Shaping a nanobody against a PTS EIIA domain

The target is a PTS EIIA type-2 domain-containing protein from Clostridium innocuum: MSMEDVIVKQCILLKKDVQSKEDALHMLADCLNEEAYITDPSAFLKDIHKREEEFCTYVGHETAIPHAISNCVSKAGIAFLRSDKAFQYGSSDETVKLLFMLAIPKDSNEQHLRMLSSLATKLMHKEFREQLLNAKSISDVYEILMLH

The starting binder is a nanobody: EVQLVESGGGLVEAGGSLRLSCVASGLTDGDTLLAWFRQVPGQEREFVSHITEGDAGTYYADSVKGRFTISRDNAKNAMYLQMNELKPDDTAVYYCAALKVYRDRGGHLIIKWFWGQGTQVTVSS

Backbone model:
């Protein structure tokens, strides 16, 4: 399983700003629901928040990867949001411009874990983050994610 | 529990070389990504290099590519960073890191980085 198997192109959102972390999470969950990756965005977001309580999903360099295994997930999917204006994310002064939401089904396997590991690894690469930040269109973002 | 111990840092003149070592314990399998990061005071940790299973899985930040070489000795649970052609801009605290992705007891999916204490590298002009 590779990134190309799970990236939801319709859920690549490029925004000038977002009002809050919660608004960003809702936009991504609603999109995954519209594309039939999850069945209940409110229930999925509860699972996202339970996961956040264990360990914040901020991974540094204005990037976060909210994720959850949930009964609400019909098939594994990744939604992406970029905000030109950084927004508050963690309980500290951590701000985010790049947000990846990962919906993982309850019967997930080692391939899902390796996909998440691969994404977390790529996000440590400055070049990868800069490509995402400088991308001019949804299609450009999709190509960047598909090639990695 | 995962523990990472770095060694090999020191003071070196520009153009010189150093070899960093990281001994890891508490790793349960070979799926763990091992990496080097570095940090200058007042900045976030910067990625330097990582290695996955086998030597074919190496990757380098552009700033060190061609000068630094990462390697791994699974029998010794050790990772190495050979640093050649050192520049003053390479001055930093270097950290060994391990990335694990696993399920906890509650069934939650966890991404966690484990960090060593760091070793200082100082490159004089």
């Amino acid at each position: 399983m590779s990134m190309e198997d799970v990236i939801v192109k319709q859920c690549i959102l490029l925004k000038k700003d977002v009002q809050s972390k919660e608004d960003a999470l809702h936009m991504l969950a609603d999109c995954l629901n519209e594309e039939a990756y999850i069945t209940d965005p409110s229930a999925f977001l509860k699972d996202i928040h339970k996961r956040e309580e264990e360990f914040c999903t901020y991974v540094g360099h204005e990037t976060a990867i909210p994720h959850a295994i949930s009964n609400c997930v019909s098939k594994a999917g990744i939604a992406f949001l970029r905000s030109d204006k950084a927004f508050q994310y963690g309980s500290s002064d951590e701000t985010v411009k790049l947000l990846f939401m990962l919906a993982i089904p309850k019967d997930s396997n080692e391939q899902h874990l390796r996909m998440l590991s691969s994404l977390a690894t790529k996000l440590m690469h400055k070049e990868f983050r800069e490509q995402l930040l400088n991308a001019k269109s949804i299609s450009d973002v999709y190509e960047i994610l598909m090639l990695h | 529990e995962v523990q990472l111990v770095e060694s090999g840092g020191g003071l070196v003149e520009a153009g010189g070389s150093l070899r960093l070592s990281c001994v890891a314990s508490g790793l349960t399998d070979g799926d763990t990504l091992l990496a080097w990061f570095r940090q200058v005071p007042g900045q976030e940790r910067e990625f330097v290099s990582h290695i996955t299973e086998g030597d074919a899985g190496t990757y380098y930040a552009d700033s060190v590519k061609g000068r630094f070489t990462i390697s791994r000795d699974n029998a010794k649970n050790a990772m190495y960073l050979q640093m050649n052609e050192l520049k003053p801009d390479d001055t930093a605290v270097y950290y060994c890191a391990a990335l694990k992705v696993y399920r906890d007891r509650g069934g939650h999916l966890i991404i966690k980085w484990f960090w060593g204490q760091g070793t200082q590298v100082t490159v004089s002009s």

Both chains are numbered sequentially, without an antibody scheme. The binder's CDR3 lies across the target's Arg51, Glu54, His67, Ile69, Leu113 and Leu116, while CDR2 and the framework meet a helix and loop bearing Thr121, Met124 and His125. All structures and binding effects here are computed, not measured. Each variant mutates the template, the best binder so far.

1. Would Leu33→Thr/Leu34→Met/Arg103→Tyr hurt the binder's grip? Leu33 rests on target Thr121, Leu34 has no steady contact, and Arg103 touches target Ile69 and hydrogen-bonds to Ser108. No, predicted binding holds about steady, and the template stays. Thr33 hydrogen-bonds to Thr121, and Tyr103 keeps a bond to Ser108 while reaching Leu113, perhaps an even trade.

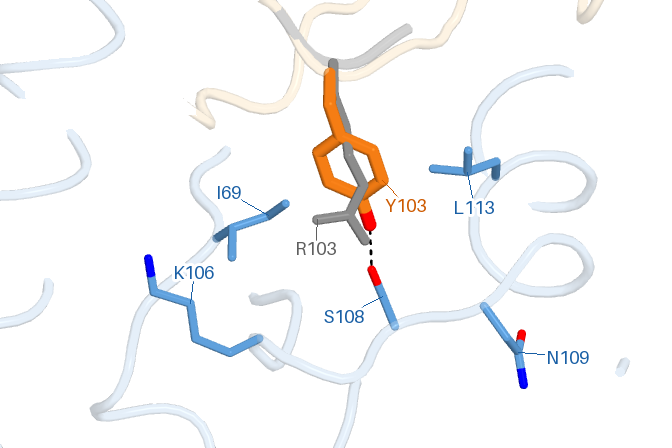
Arg103→Tyr near Ile69, Ser108 and Leu113, with the old side chain gray, the new one orange and target residues blue. These views use one predicted model apiece and draw its polar contacts as dashes; only those that persist from model to model count as bonds in the text.

2. Does Leu33→Thr/Ile111→Asp send binding up, down or neither? Leu33 meets target Thr121, and Ile111 lies against target Ile65, His67 and Leu116. Up, the prediction says, and both mutations enter the template. Thr33 only grazes the target, but Asp111 forms a salt bridge with Arg51. That charge pair probably outweighs the lost nonpolar contact.

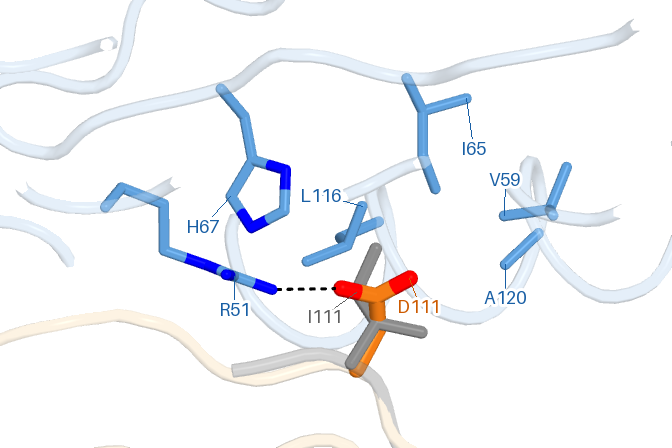
Ile111→Asp among target Arg51, Ile65, His67 and Leu116.

3. Is His50→Tyr/Tyr59→Trp/Leu109→Val a poorer binder than the template? His50 and Tyr59 touch target His125, while Leu109 sits among target Ile69, Leu113 and Leu116, its backbone bonded to Arg51 and His67. Yes, it is predicted to be poorer. The new rings preserve the old contacts, but the shorter Val109 misses Leu116, and binder Asp62 leaves target Glu127. Either loss could contribute.

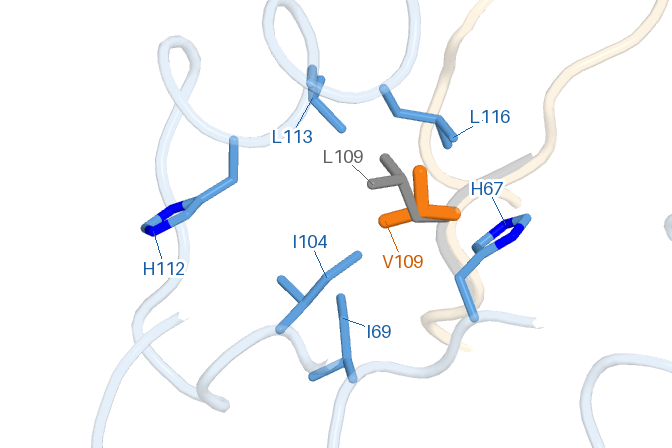
Leu109→Val beside target Ile69, Leu113 and Leu116.

4. Which way does affinity move with Tyr59→Val/Arg103→Tyr? Tyr59 leans on target His125, and Arg103 hydrogen-bonds to target Ser108. Sharply downward, in the model. Val59 scarcely reaches His125, and Tyr103 bonds to the backbone of target Asn109 instead of Ser108. Since Tyr103 was tolerated in variant 1, albeit in another setting, suspicion falls on the missing ring at 59.

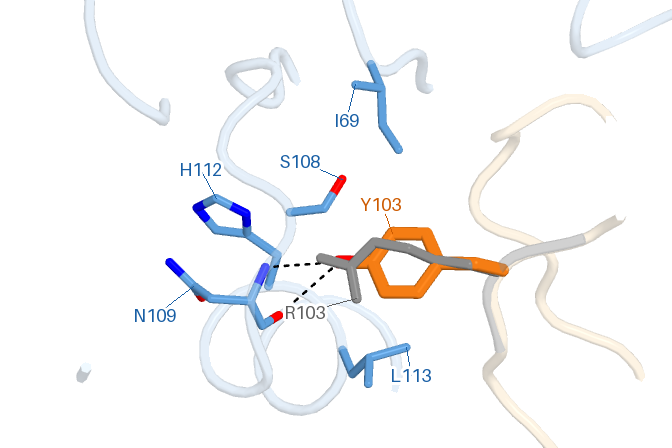
Arg103→Tyr near target Ile69, Ser108, Asn109 and Leu113.

5. Would Gly107→Asp/His108→Asn/Lys112→Arg/Trp113→Met weaken the hold? Gly107 brushes target Ile69, His108 meets Lys50, Arg51 and Glu54, Lys112 touches Phe55, and Trp113 touches Met124. No, predicted binding improves, and all four are carried forward. Asp107 grazes target Lys106, Asn108 retains only Arg51, and Arg112 and Met113 keep their partners. Binder Leu99 gains contact with target Thr121 and Met124, so the loop may settle better, though no single mutation can be credited.

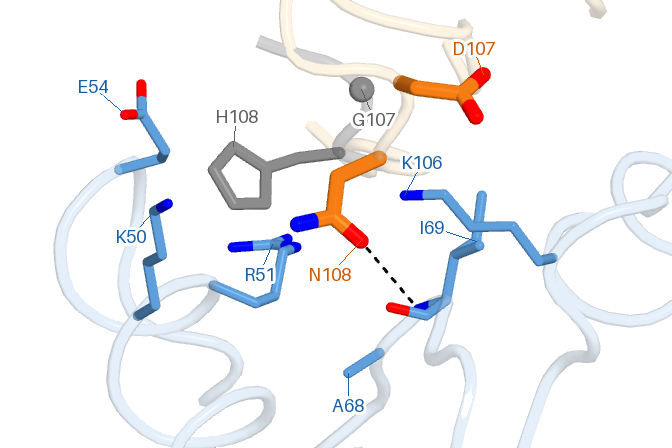
His108→Asn and Gly107→Asp near target Arg51, Glu54, Ile69 and Lys106.

6. Up, down or flat: what does Tyr59→His/Leu99→Thr/Arg103→Gln/Leu109→Met do? Tyr59 contacts target His125, Leu99 covers Ala120, Thr121 and Met124, Arg103 bonds to Ser108, and Leu109 nestles by Ile69 and Leu116. Predicted binding goes far down. No reliable binding arrangement emerges, so there are no new contacts to read. Disturbing both nonpolar leucines at once may be too costly.

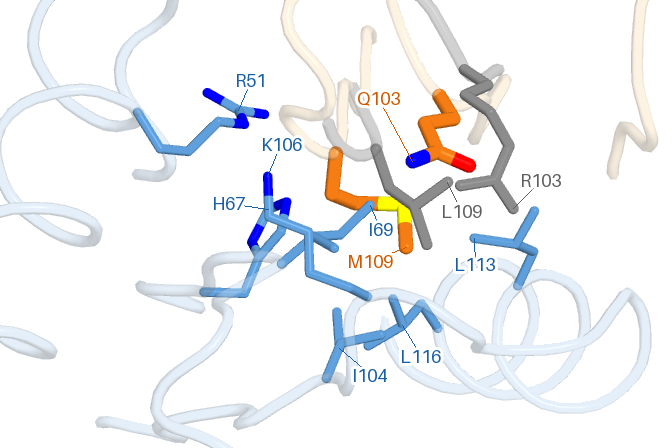
Leu109→Met and Arg103→Gln near target Ile69, Leu113 and Leu116.

7. Does Thr33→Asp/Asn108→Asp bind more poorly than the template? Thr33 now hydrogen-bonds to target Thr121, and Asn108 lies against target Arg51. Yes, far more poorly by prediction, and the model cannot place it with confidence. Asp108 might seem suited to Arg51, but target Glu54 is nearby and could repel it. Asp33 might also be costly to shield from water.

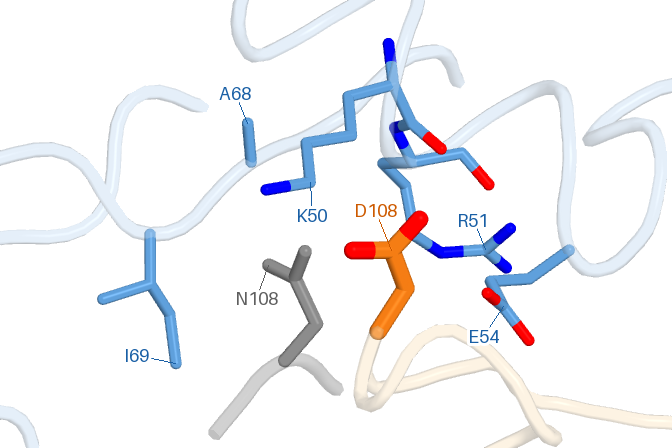
Asn108→Asp, laid onto the template's pose, near target Lys50, Arg51 and Glu54.

8. Where does affinity go with Asp31→Asn/Val101→Arg/Asp107→Glu/Leu109→Met? Asp31 hydrogen-bonds to target Ser117, Val101 touches Leu113, Leu116 and Ser117, Asp107 skims Ile69 and Lys106, and Leu109 shares Leu113 and Leu116 with Val101. Predicted affinity falls steeply, leaving no trustworthy pose. Arg101 is a plausible cause, since it brings a long, charged side chain to a largely nonpolar spot.

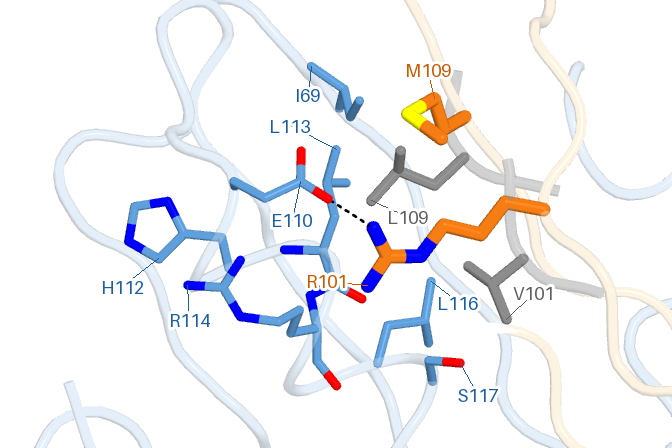
Leu109→Met and Val101→Arg near target Leu113, Arg114, Leu116 and Ser117.

9. Would Asp31→Gln/Val101→Leu/Leu109→Trp loosen the grip? All three original residues touch target Leu113, with Val101 and Leu109 also meeting Leu116. Yes, predicted binding is much weaker, and the placement is uncertain. Leu101 and Trp109 are both nonpolar but larger than what they replace, which suggests that this patch has little spare room.

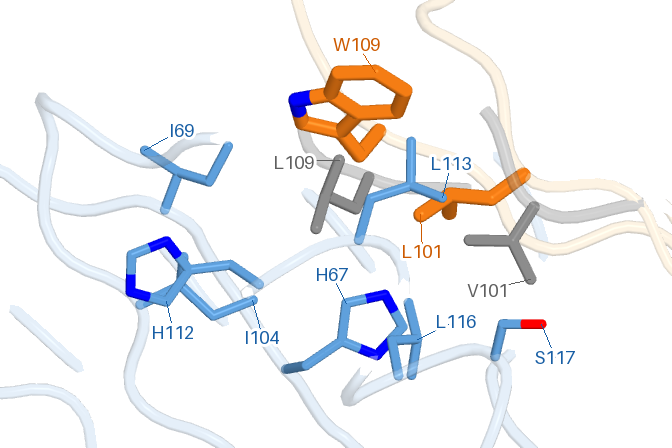
Leu109→Trp and Val101→Leu, laid onto the template's pose, near target Ile69, Leu113 and Leu116.

10. Does binding rise, fall or stay flat with Tyr59→Gln/Tyr102→His/Arg103→Leu/Asp111→Ile? Tyr59 meets target His125, Tyr102 grazes Phe55 and Leu113, Arg103 bonds to Ser108, and Asp111 pairs with Arg51. It falls a long way in the model. Gln59 hydrogen-bonds to His125, and Ile111 recovers its original nonpolar contacts, but the Arg51 salt bridge and the Ser108 bond are gone. This fits variant 2 in suggesting that charge matters at 111.

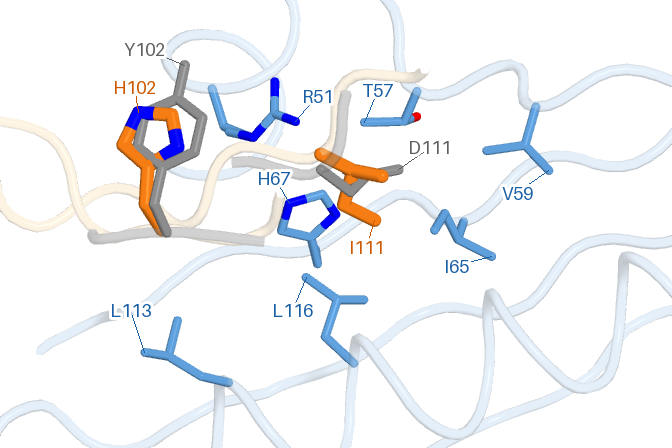
Asp111→Ile and Tyr102→His near target Arg51, Ile65, His67 and Leu113.

11. Is Tyr59→Leu/Arg103→Gln/Asp107→Ser/Asp111→Thr a weaker binder than the template? Tyr59 touches target His125, Arg103 bonds to Ser108, Asp107 brushes Lys106, and Asp111 bridges to Arg51. Yes, it is expected to be far weaker, and no dependable complex is found. Neutral Thr111 cannot form the salt bridge and Leu59 lacks a ring, so either may be responsible.

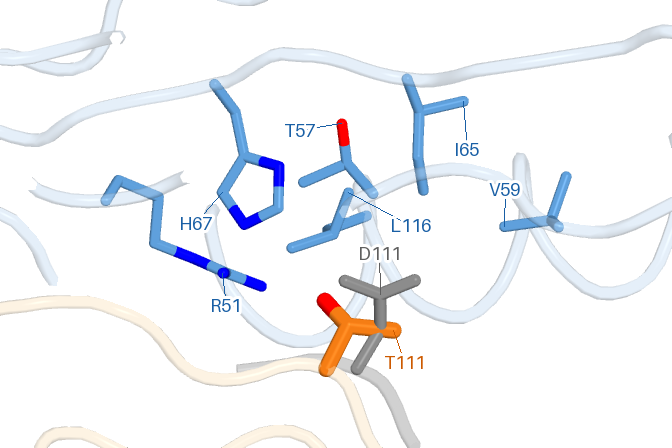
Asp111→Thr near target Arg51, Ile65 and His67.

12. In which direction does Asp31→Glu/Asp104→Ser/Leu109→Ile move affinity? Asp31 contacts target Leu113 and Ser117, Asp104 sits near the like-charged target Glu54, and Leu109 occupies the nonpolar patch. Upward, by prediction, and this becomes the template. Ser104 and binder Asn108 both hydrogen-bond to Glu54, so replacing repulsion with attraction probably helps. Ile109 trades target His112 for Ile104, and Glu31 touches Arg114, although it also nears the acidic Glu110.

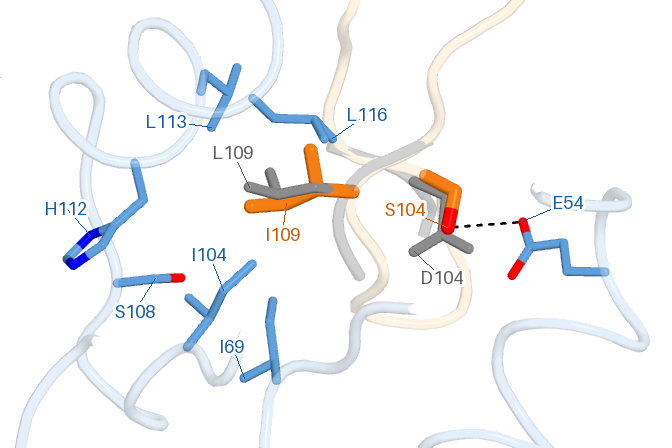
Leu109→Ile and Asp104→Ser near target Glu54, Ile69, Ile104 and Leu116.

13. Would Glu31→Arg/Tyr102→His/Ile110→Thr harm binding? Glu31 lies near target Glu110 and Arg114, Tyr102 skims Leu113, and Ile110 rests against Arg51, Glu54 and Phe55. Yes, modelled binding weakens. Arg31 gains a salt bridge to Glu110 but approaches the positive Arg114, perhaps exchanging one repulsion for another. Thr110 bonds to Glu54 but loses Arg51, and binder Asn108 gives up its own Glu54 bond.

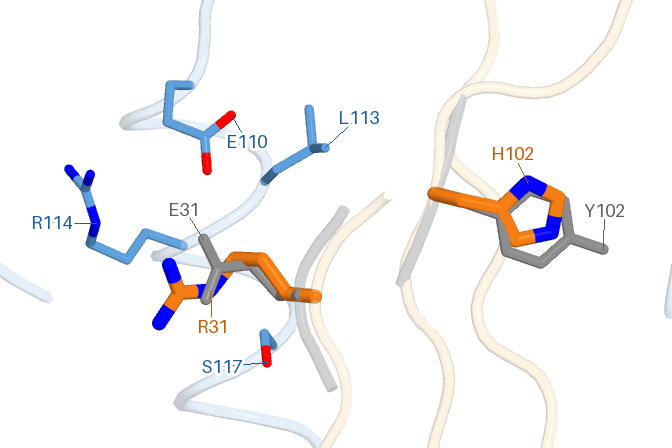
Glu31→Arg and Tyr102→His near target Glu110, Leu113 and Arg114.

14. Is the effect of Thr52→Tyr/Ser104→Gly/Ile110→Asp/Arg112→Leu up, down or flat? Thr52 has no steady partner, Ser104 bonds to target Glu54, Ile110 covers Arg51, Glu54 and Phe55, and Arg112 touches Phe55. Far down, the model predicts, without settling on a pose. Gly104 has no side chain to bond with Glu54, and Asp110 would put negative charge beside it, both plausible penalties.

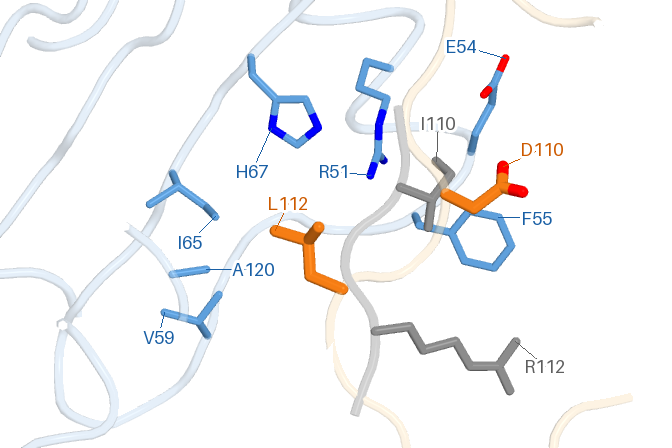
Arg112→Leu and Ile110→Asp near target Arg51, Glu54 and Phe55.

15. Does Gly106→Glu/Asn108→Gln/Ile109→Glu/Arg112→Lys make a poorer binder? Gly106 grazes target Glu54, Asn108 bonds to it, Ile109 touches Ile69, Ile104, Leu113 and Leu116, and Arg112 meets Phe55. Yes, a poorer one by prediction. Glu109 keeps the backbone bonds but loses Ile104 and Leu116, while Glu106 presses against Glu54 and Gln108 bonds to Ile69's backbone instead. Both new acids appear to suit their surroundings badly.

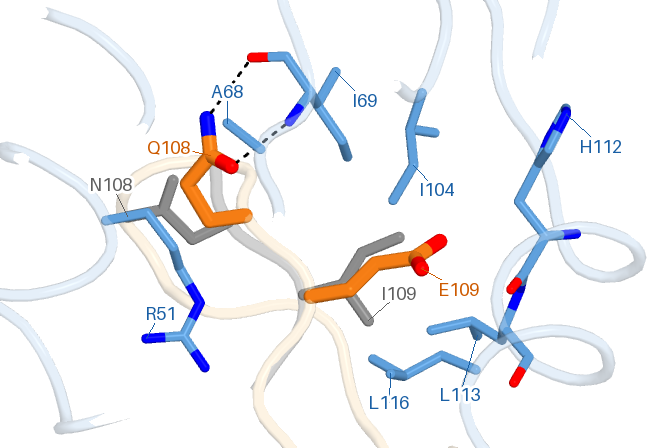
Ile109→Glu and Asn108→Gln near target Arg51, Ile69, Ile104 and Leu116.

16. Which way does Arg103→Val/Ser104→His shift affinity? Arg103 bonds to target Ser108 and touches Leu113, and Ser104 bonds to target Glu54. Downward, in the model. Val103 keeps only Leu113, His104 hardly meets Glu54, and binder Asp107 loses a salt bridge with target Lys106. The lost polar links likely explain the decline.

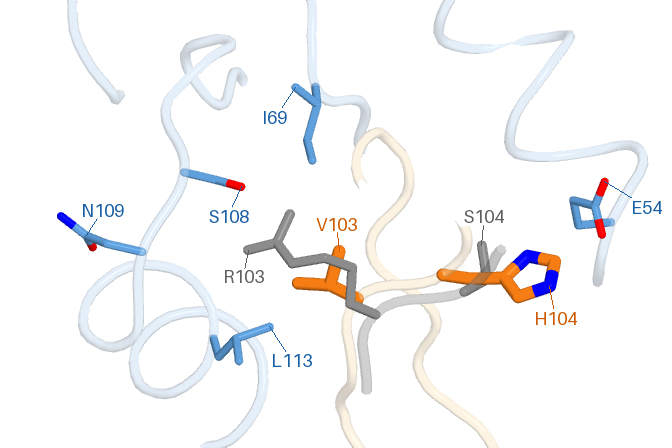
Arg103→Val and Ser104→His near target Glu54, Ser108 and Leu113.

The best design is variant 12, which also carries the mutations of variants 2 and 5. It has a confidently modelled interface and is predicted to bind far better than the start: EVQLVESGGGLVEAGGSLRLSCVASGLTDGETTLAWFRQVPGQEREFVSHITEGDAGTYYADSVKGRFTISRDNAKNAMYLQMNELKPDDTAVYYCAALKVYRSRGDNIIDRMFWGQGTQVTVSS

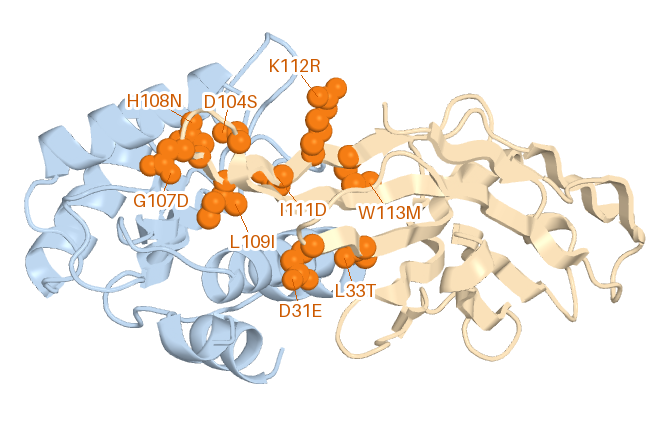
The final complex, with the target pale blue, the binder pale orange and side chains that differ from the start as orange spheres.

What does this target want? Because mutations came in groups, the lessons are inferences. The predictions favor a snug nonpolar center: binder Val101 and Ile109 against target Leu113 and Leu116, with the backbone at 109 bonded to Arg51 and His67. Alongside, they favor binder Leu99 and Met113 on target Met124, Ile110 by Phe55, and His50 and Tyr59 on His125.

Around that center, the predictions favor matched polar partners: binder Asp111 for target Arg51, Asp107 for Lys106, Arg103 for Ser108, Thr33 for Thr121, and the small, neutral Ser104 and Asn108 for Glu54. They argue against acids near target Glu54, bulk or charge at binder positions 101 and 109, and giving up the tyrosine at 59 or the aspartate at 111.